The binder covers a patch of a bacterial DUF4913 domain-containing protein where a helical stretch, mixing acidic and hydrophobic side chains, lies beside a loop rich in proline and other nonpolar residues. The binder is a nanobody, numbered sequentially along its chain. All structures and binding outcomes here are computed predictions, not measurements.

Target: MNDWGDDEPGIDAEPFDVDDEPASPRERREPGSIFGVDLGELTSDLVAVSFQKAIRKQVTAVVSQAVEQAVTDALDEDVLDDLRIRVETAADDAVAQQLAAIDDAPEPEETDPPLYYGSVDEFVREYLIGAYRRRIDGQQRVWAAAWWEYDEAVIRLDALWRAWEKLRQDPSTGMSVWWRDHADHHMGVLFSPDGPFAGVKETDENRNKKGEPLPYTAPPEGLFPDERETAA

Starting nanobody: DVQLQASGGGSVQAGGSLRLSCVASQNIIIFFLMGWYRQVPGSQRERVALIRNGNKAYAGSVEGRFTISRDNAKNSIYLQMNNLKPEDSAVYYCRAGFGDGYWGQGTQVTVSS

Modelled complex:
């Protein structure tokens, strides 16, 4: 069930429905509500989002240009020499701090909730391939067991994992948002026969039967280190 | 349409060192996964080293001897090969991108006893 109308951001056409279809845009009515969506509120929300996006784009451009100029102006030989000294001093201090921390240093305070999964690989292996089961026949849906060999897949699956880590903390709508707005979208793109896995070998390792987990082959050790451990 | 140019191969005696370089025609910042592969005639290409966001993975046969690195400012990745063995003789290829990816032309490494 992925009859999704084409949308301007991300030109790929994969509707997961807000609902089947709102009323015609030219039929605006003040208390109008179509399929649980207030058309007046939706219009106001879309304008606000578009305005904020446009402002952020302009601010980002100005900030980026100013930073690049300031860095260019500041990086002469004397500044670079001073920076080298500061880096060396910081490295020496960090070593000394680590040696002292071997004894009894207090643990730093955490500012973020702990990750449930330590890497995108653990998330894919332990959760996603079992939770998002689809028949992979190499025709209607394609998938690579060695998903980590595909840059776009890694980028999308990492984003999907990070969204899961945030949204799982909202017990009311978090997982509904994750499924609708993140999982269905990214998995729809990944499964597409002309998507990131187009041209994957049509072998049994990249196929499954109805009801089975998605195919999986572990990445080389070290490619996705456990981020829960690196923070320590 | 990304072009990768590998260089730095050559002949060396066992125990020697070589440093391979791979220069891209475009900014490599758009590639998350890059790496080095090698192939002996009659065999499949094998992964030697991968780098992703600073994280590195190596084939067991080269771990501890080879080091992959990446320099976005120079649009390059490198493979420092130390303590070379005759078994390391192969054509070495760099790779970047998704799907079948982009491959460099190979550079021959020959390690003699």
């Amino acid at each position: 069930m992925n009859d999704w109308g084409d949308d301007e951001p991300g030109i790929d056409a994969e509707p997961f429905d807000v609902d089947d279809e709102p009323a015609s845009p030219r039929e605006r009515r003040e208390p109008g509500s179509i399929f649980g969506v207030d058309l007046g509120e939706l219009t106001s929300d879309l304008v606000a989002v578009s305005f904020q996006k446009a402002i952020r784009k302009q601010v980002t451009a100005v900030v980026s240009q100013a930073v690049e100029q300031a860095v260019t102006d500041a990086l002469d030989e004397d500044v670079l020499d001073d920076l080298r000294i500061r880096v060396e001093t910081a490295a020496d201090d960090a070593v000394a701090q680590q040696l002292a921390a071997i004894d009894d240093a207090p643990e730093p305070e955490e500012t973020d909730p702990p990750l449930y999964y330590g890497s995108v690989d653990e998330f894919v292996r332990e959760y996603l391939i079992g939770a998002y089961r689809r028949r992979i026949d190499g025709q209607q849906r394609v998938w690579a067991a060695a998903w980590w060999e595909y840059d776009e897949a890694v980028i999308r699956l990492d984003a999907l994992w990070r969204a899961w880590e945030k949204l799982r903390q909202d017990p009311s709508t978090g997982m509904s948002v994750w499924w609708r707005d993140h999982a269905d979208h990214h998995m729809g793109v990944l499964f597409s026969p002309d998507g990131p896995f187009a041209g994957v070998k049509e072998t049994d390792e990249n196929r499954n039967k109805k009801g089975e987990p998605l195919p999986y082959t572990a990445p080389p050790e070290g490619l996705f280190p456990d981020e829960r451990e690196t923070a320590a | 349409d990304v072009q990768l140019q590998a260089s730095g191969g050559g002949s060396v005696q066992a125990g020697g060192s070589l440093r391979l370089s791979c220069v891209a025609s475009q900014n490599i910042i758009i590639f998350f996964l890059m790496g080095w592969y090698r192939q002996v005639p009659g065999s499949q290409r094998e992964r030697v080293a991968l780098i992703r966001n600073g994280n590195k993975a190596y084939a067991g046969s080269v771990e501890g001897r080879f080091t992959i690195s990446r320099d976005n400012a120079k649009n390059s990745i490198y493979l420092q090969m130390n303590n070379l063995k005759p078994e390391d003789s192969a054509v070495y290829y760099c790779r970047a991108g998704f799907g079948d990816g982009y491959w460099g032309q190979g550079t021959q490494v020959t390690v003699s006893s």

At the outset, binder Phe32, Leu33, Arg47 and Phe98 meet the helical stretch, around target Trp148, Glu149, Asp151 and Ile155. The binder's CDR2 covers the loop, around target Leu223. Each trial modifies the incumbent, the best design so far.

## Trial 1: A57L

Q: What does A57L, a larger hydrophobic side chain in CDR2, do?

A: Predicted binding is far weaker. Binder Ala57 rests against target Pro220 and Leu223, and the leucine variant cannot be placed reliably. The space may be too tight for it.

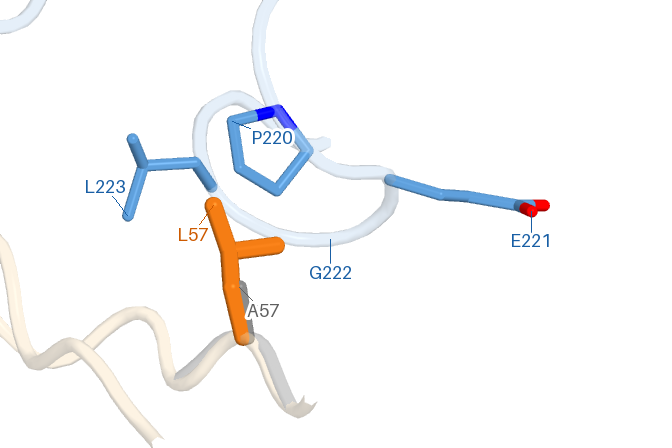
A57L is overlaid on the earlier pose, with the old side chain gray, the new one orange, and target Pro220 through Leu223 blue. Dashes in these pictures mark polar contacts in a single prediction; the discussion ignores those that don't recur across predictions.

## Trial 2: L33K

Q: How does a positive charge in CDR1, L33K, fare?

A: It ranks far lower. Binder Leu33 contacts target Glu149 and Leu223, and its backbone hydrogen-bonds to Asp151. Lysine yields no dependable pose, suggesting that nonpolar packing matters more here than pairing with nearby acids.

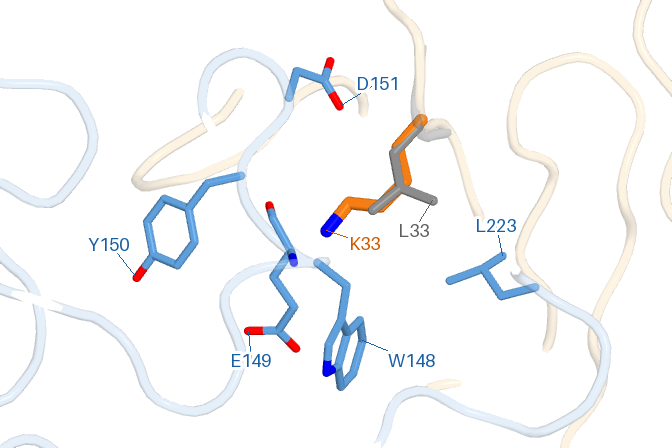
L33K is overlaid on the earlier pose near target Glu149, Asp151 and Leu223.

## Trial 3: L33R

Q: And arginine at that position, L33R?

A: This change is predicted to be severely damaging. Leucine's contacts give way to an uncertain placement, and arginine, like lysine, may be costly to bury.

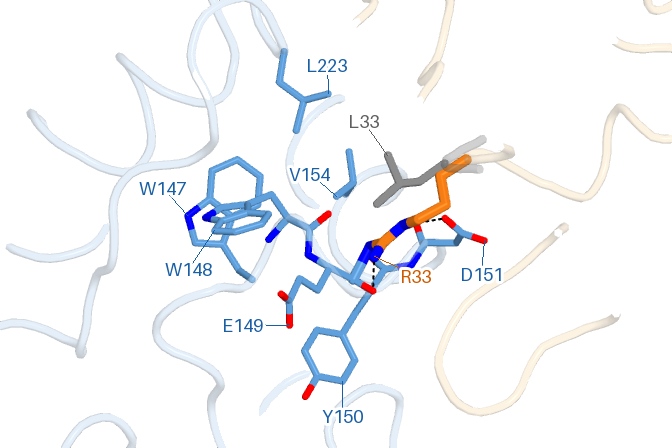
L33R is shown with target Trp148, Glu149, Asp151 and Leu223.

## Trial 4: A57Q

Q: What follows from a polar amide in CDR2, A57Q?

A: The variant ranks far lower. No trustworthy pose replaces alanine's fit against target Pro220 and Leu223. Glutamine and leucine differ in polarity but both outsize alanine, so bulk is the likely problem.

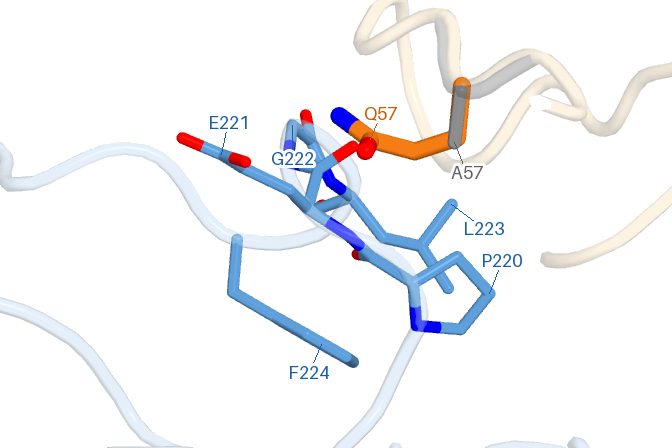
A57Q is overlaid on the earlier pose beside target Pro220 through Phe224.

## Trial 5: G54E

Q: What happens when G54E replaces a CDR2 glycine with an acid?

A: Predicted binding is stronger, and this becomes the incumbent. Neither residue touches the target consistently, but the binder repositions. Its Arg52 and Asn55 gain hydrogen bonds to the backbone of target Leu223, and its Arg47 reaches target Pro220. The benefit seems indirect, perhaps through a less flexible CDR2.

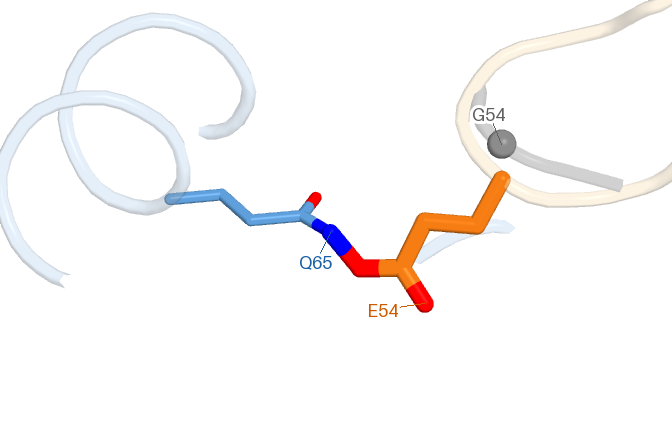
G54E is shown with target Gln65, the old binder overlaid on the new pose.

## Trial 6: L50K, F98Y and D100H

Q: How does L50K in CDR2 combine with F98Y and D100H in CDR3?

A: The variant is predicted to bind far more weakly. In the incumbent, Leu50 lies against target Pro220 and Leu223, Phe98 meets target Glu149, and Asp100 has no lasting contact. The variant has no reliable pose. Lysine on a nonpolar patch is a plausible cause, but no change is isolated.

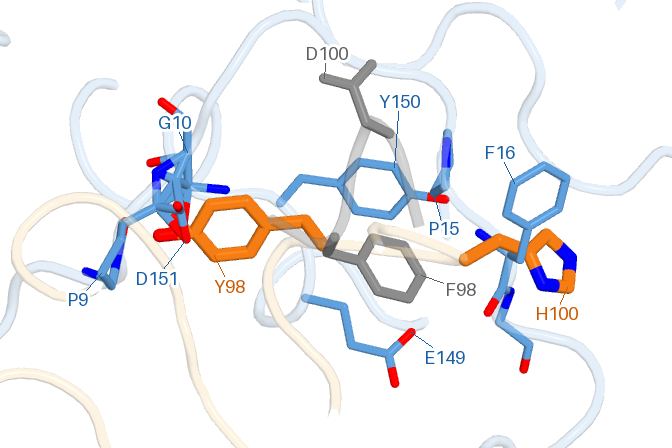
F98Y and D100H are overlaid on the earlier pose near target Glu149, Tyr150 and Asp151.

## Trial 7: K56A

Q: What does trimming a CDR2 lysine, K56A, do?

A: It ranks lower. Binder Lys56 grazes target Glu221, Gly222 and Leu223, while alanine grazes only the first two. The pose moves and binder Asn55 loses its hydrogen bond to target Leu223, which may explain the drop.

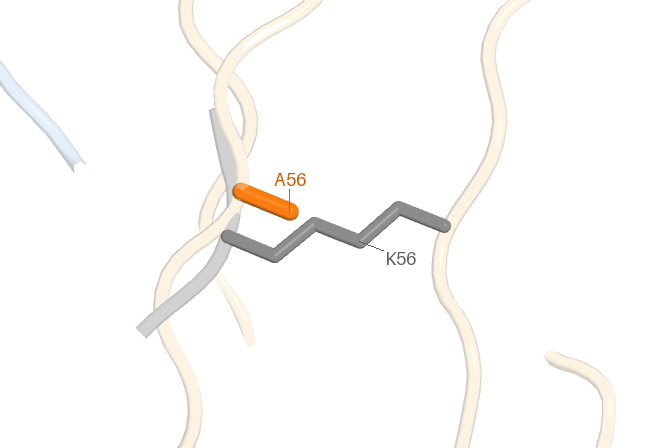
K56A is shown with no target residue near enough to draw.

## Trial 8: Y58N

Q: How does Y58N, exchanging a CDR2 ring for a small amide, fare?

A: Predicted binding is weaker. Neither residue holds a contact with the target, yet the binder shifts and the same Asn55 hydrogen bond disappears. Tyrosine may support the shape of CDR2.

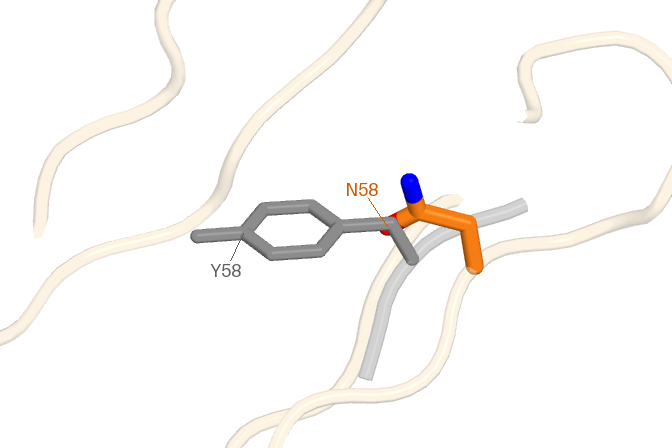
Y58N is shown with no target residue within drawing range.

## Trial 9: F32S

Q: What about a small hydroxyl side chain in CDR1, F32S?

A: It is predicted to be tolerated, ranking about level, and the incumbent stays. Serine keeps the backbone hydrogen bond to target Asp151 and adds one from its side chain, but gives up phenylalanine's packing against target Ile155. Contacts with target Pro220 and Leu223 also slip as the pose moves, so gains and losses may cancel.

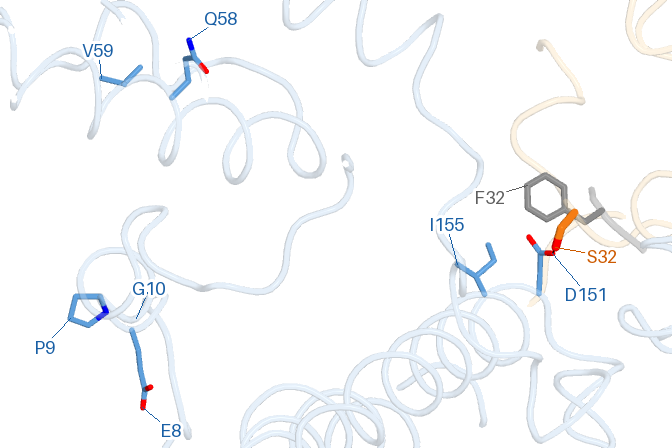
F32S is shown with target Asp151 and Ile155.

## Trial 10: G99S

Q: What does G99S, adding a side chain in CDR3, do?

A: Predicted binding is essentially unchanged, and the change is not kept. Glycine has no consistent contact at this stage. In a shifted pose, serine only brushes target Tyr150, Pro196 and Ala198, apparently too lightly to matter.

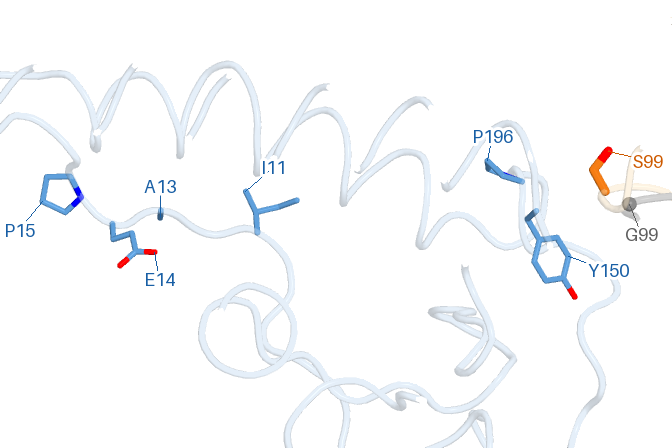
G99S is shown with target Tyr150 and Pro196.

## Trial 11: F32V, K56A and F98L

Q: What happens when F32V, K56A and F98L shrink a side chain in each CDR?

A: The combination is predicted to be advantageous, and all three changes carry forward. Binder Val32 keeps the backbone bond to target Asp151 and extends its packing from Ile155 to Asp151 and Val154. Binder Ala56 skims the loop and Leu98 meets target Glu149, as their predecessors do.

As the pose adjusts, binder Leu33 trades target Glu149 for Leu223, and binder Arg47 and Leu50 leave target Pro220. Valine may fit the helix better, but credit cannot be assigned, and K56A alone ranks lower.

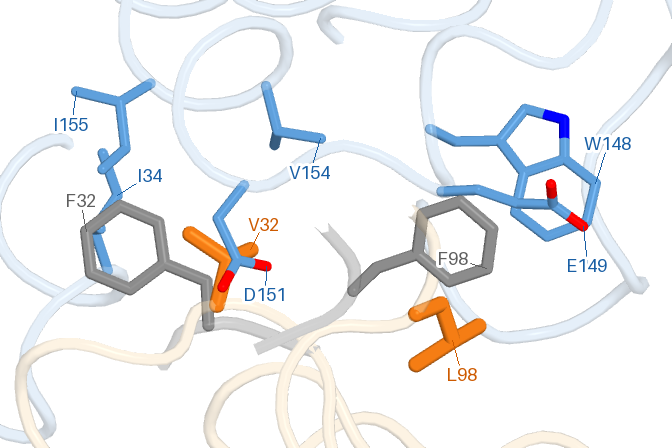
F32V and F98L are shown with target Glu149, Asp151, Val154 and Ile155, the old binder overlaid on the new pose.

## Trial 12: A56P

Q: How does a proline in CDR2, A56P, fare?

A: It ranks lower. The faint contacts at position 56 persist and binder Arg52 gains packing against target Leu223, but binder Asn55 loses its packing there, and binder Leu33 leaves target Trp148. Proline's constrained backbone may displace its neighbours.

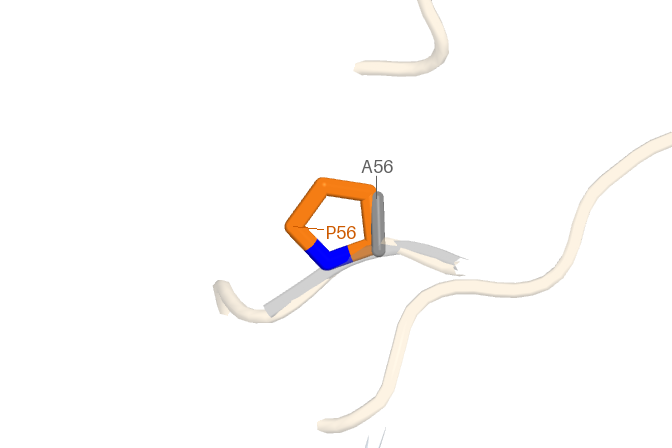
A56P is shown with the old binder overlaid on the new pose and no target residue close enough to draw.

## Trial 13: L98Y

Q: What does an aromatic ring in CDR3, L98Y, bring?

A: The variant is predicted to bind more weakly. Tyrosine keeps leucine's contact with target Glu149 and adds Tyr150. However, the incumbent's backbone hydrogen bond from Gly99 to target Glu149 is lost, as is its Leu33 contact with target Trp148. The ring may push CDR3 out of position.

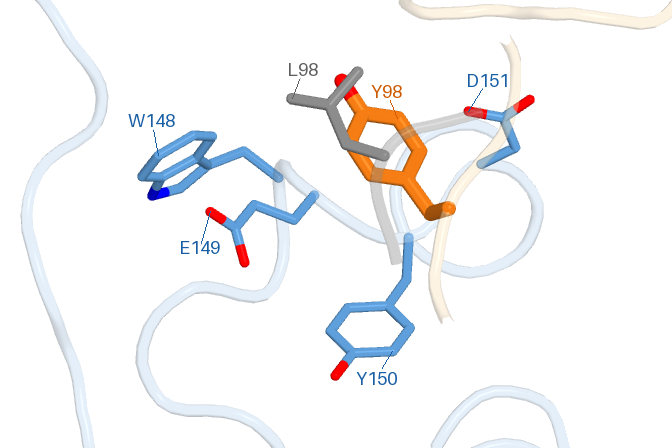
L98Y is shown with target Trp148 through Asp151.

## Trial 14: R52F

Q: What if R52F swaps a CDR2 charge for a hydrophobic ring?

A: Predicted binding is far weaker. Phenylalanine retains contact with target Phe224 and adds Val154 and Leu223, but cannot supply arginine's hydrogen bond to the Leu223 backbone. That bond probably matters, though the pose also moves and binder Leu33 loses target Trp148.

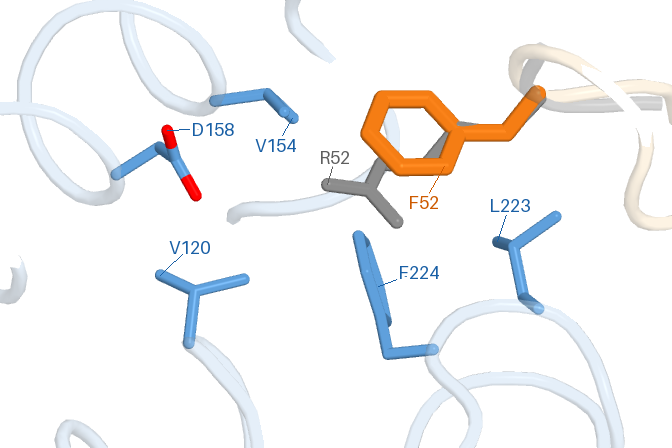
R52F is shown with target Val154, Asp158, Leu223 and Phe224.

## Trial 15: A56Y

Q: How does tyrosine in CDR2, A56Y, compare?

A: It ranks far lower. Like alanine, it hardly reaches the target loop, but the binder reorients. Its Arg52 gains a salt bridge to target Asp151 and contact with Val154 while losing the Leu223 hydrogen bond, and its Val32 leaves target Val154 and Ile155. The new contacts apparently fail to compensate.

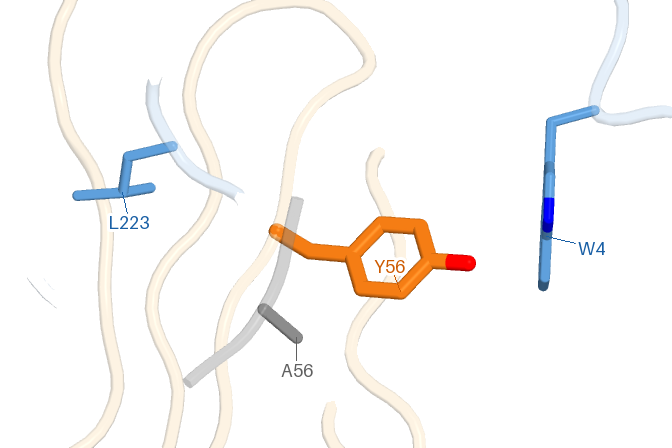
A56Y is shown with target Trp4 and Leu223.

## Trial 16: L33I

Q: What does moving a side-chain branch in CDR1, L33I, do?

A: The variant is predicted to bind more tightly and becomes the incumbent. Isoleucine keeps leucine's contact with target Trp148 but not with Leu223. Binder Arg52 now presses against that Leu223, and binder Leu98 reaches Trp148. The new shape may let neighbours settle closer while the site stays nonpolar.

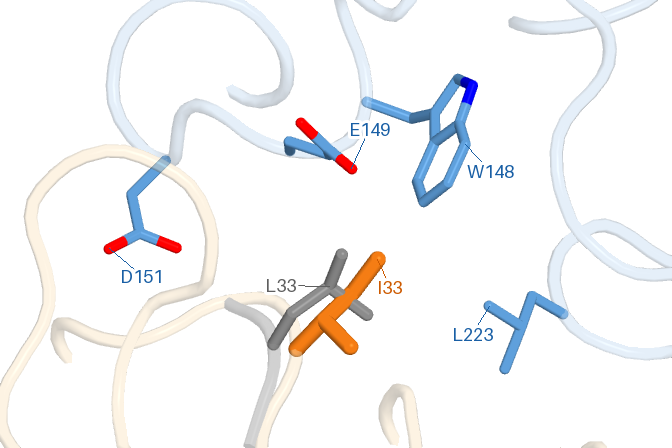
L33I is shown with target Trp148, Glu149, Asp151 and Leu223.

## What the target wants

The best design carries F32V, L33I, G54E, K56A and F98L. It ranks far higher than the start, with a confidently predicted interface.

Final nanobody: DVQLQASGGGSVQAGGSLRLSCVASQNIIIFVIMGWYRQVPGSQRERVALIRNENAAYAGSVEGRFTISRDNAKNSIYLQMNNLKPEDSAVYYCRAGLGDGYWGQGTQVTVSS

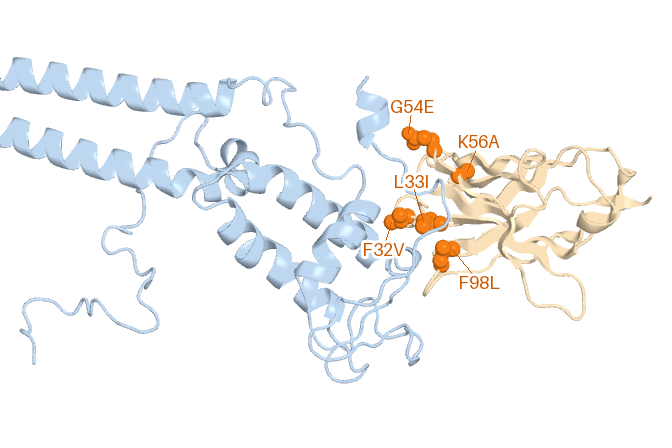
The final complex shows the target in pale blue and the binder in pale orange, with changed side chains as orange spheres.

On the helical stretch, the predictions favor aliphatic side chains: binder Val32 against target Asp151, Val154 and Ile155, and binder Ile33 and Leu98 against target Trp148. Backbone hydrogen bonds join binder Val32 to target Asp151 and binder Gly99 to target Glu149.

Around target Leu223, they favor a binder with nonpolar Leu50, small Ala57, Asn55 reaching target Pro225, and Arg52 hydrogen-bonding to the loop's backbone. Binder Glu54 and Tyr58 are preferred despite lacking steady contacts.

The predictions argue against positive charge at binder position 33, bulk at 57, phenylalanine at 52, proline or tyrosine at 56, and tyrosine at 98. An added contact is worth little when it costs the packing and backbone hydrogen bonds already in place.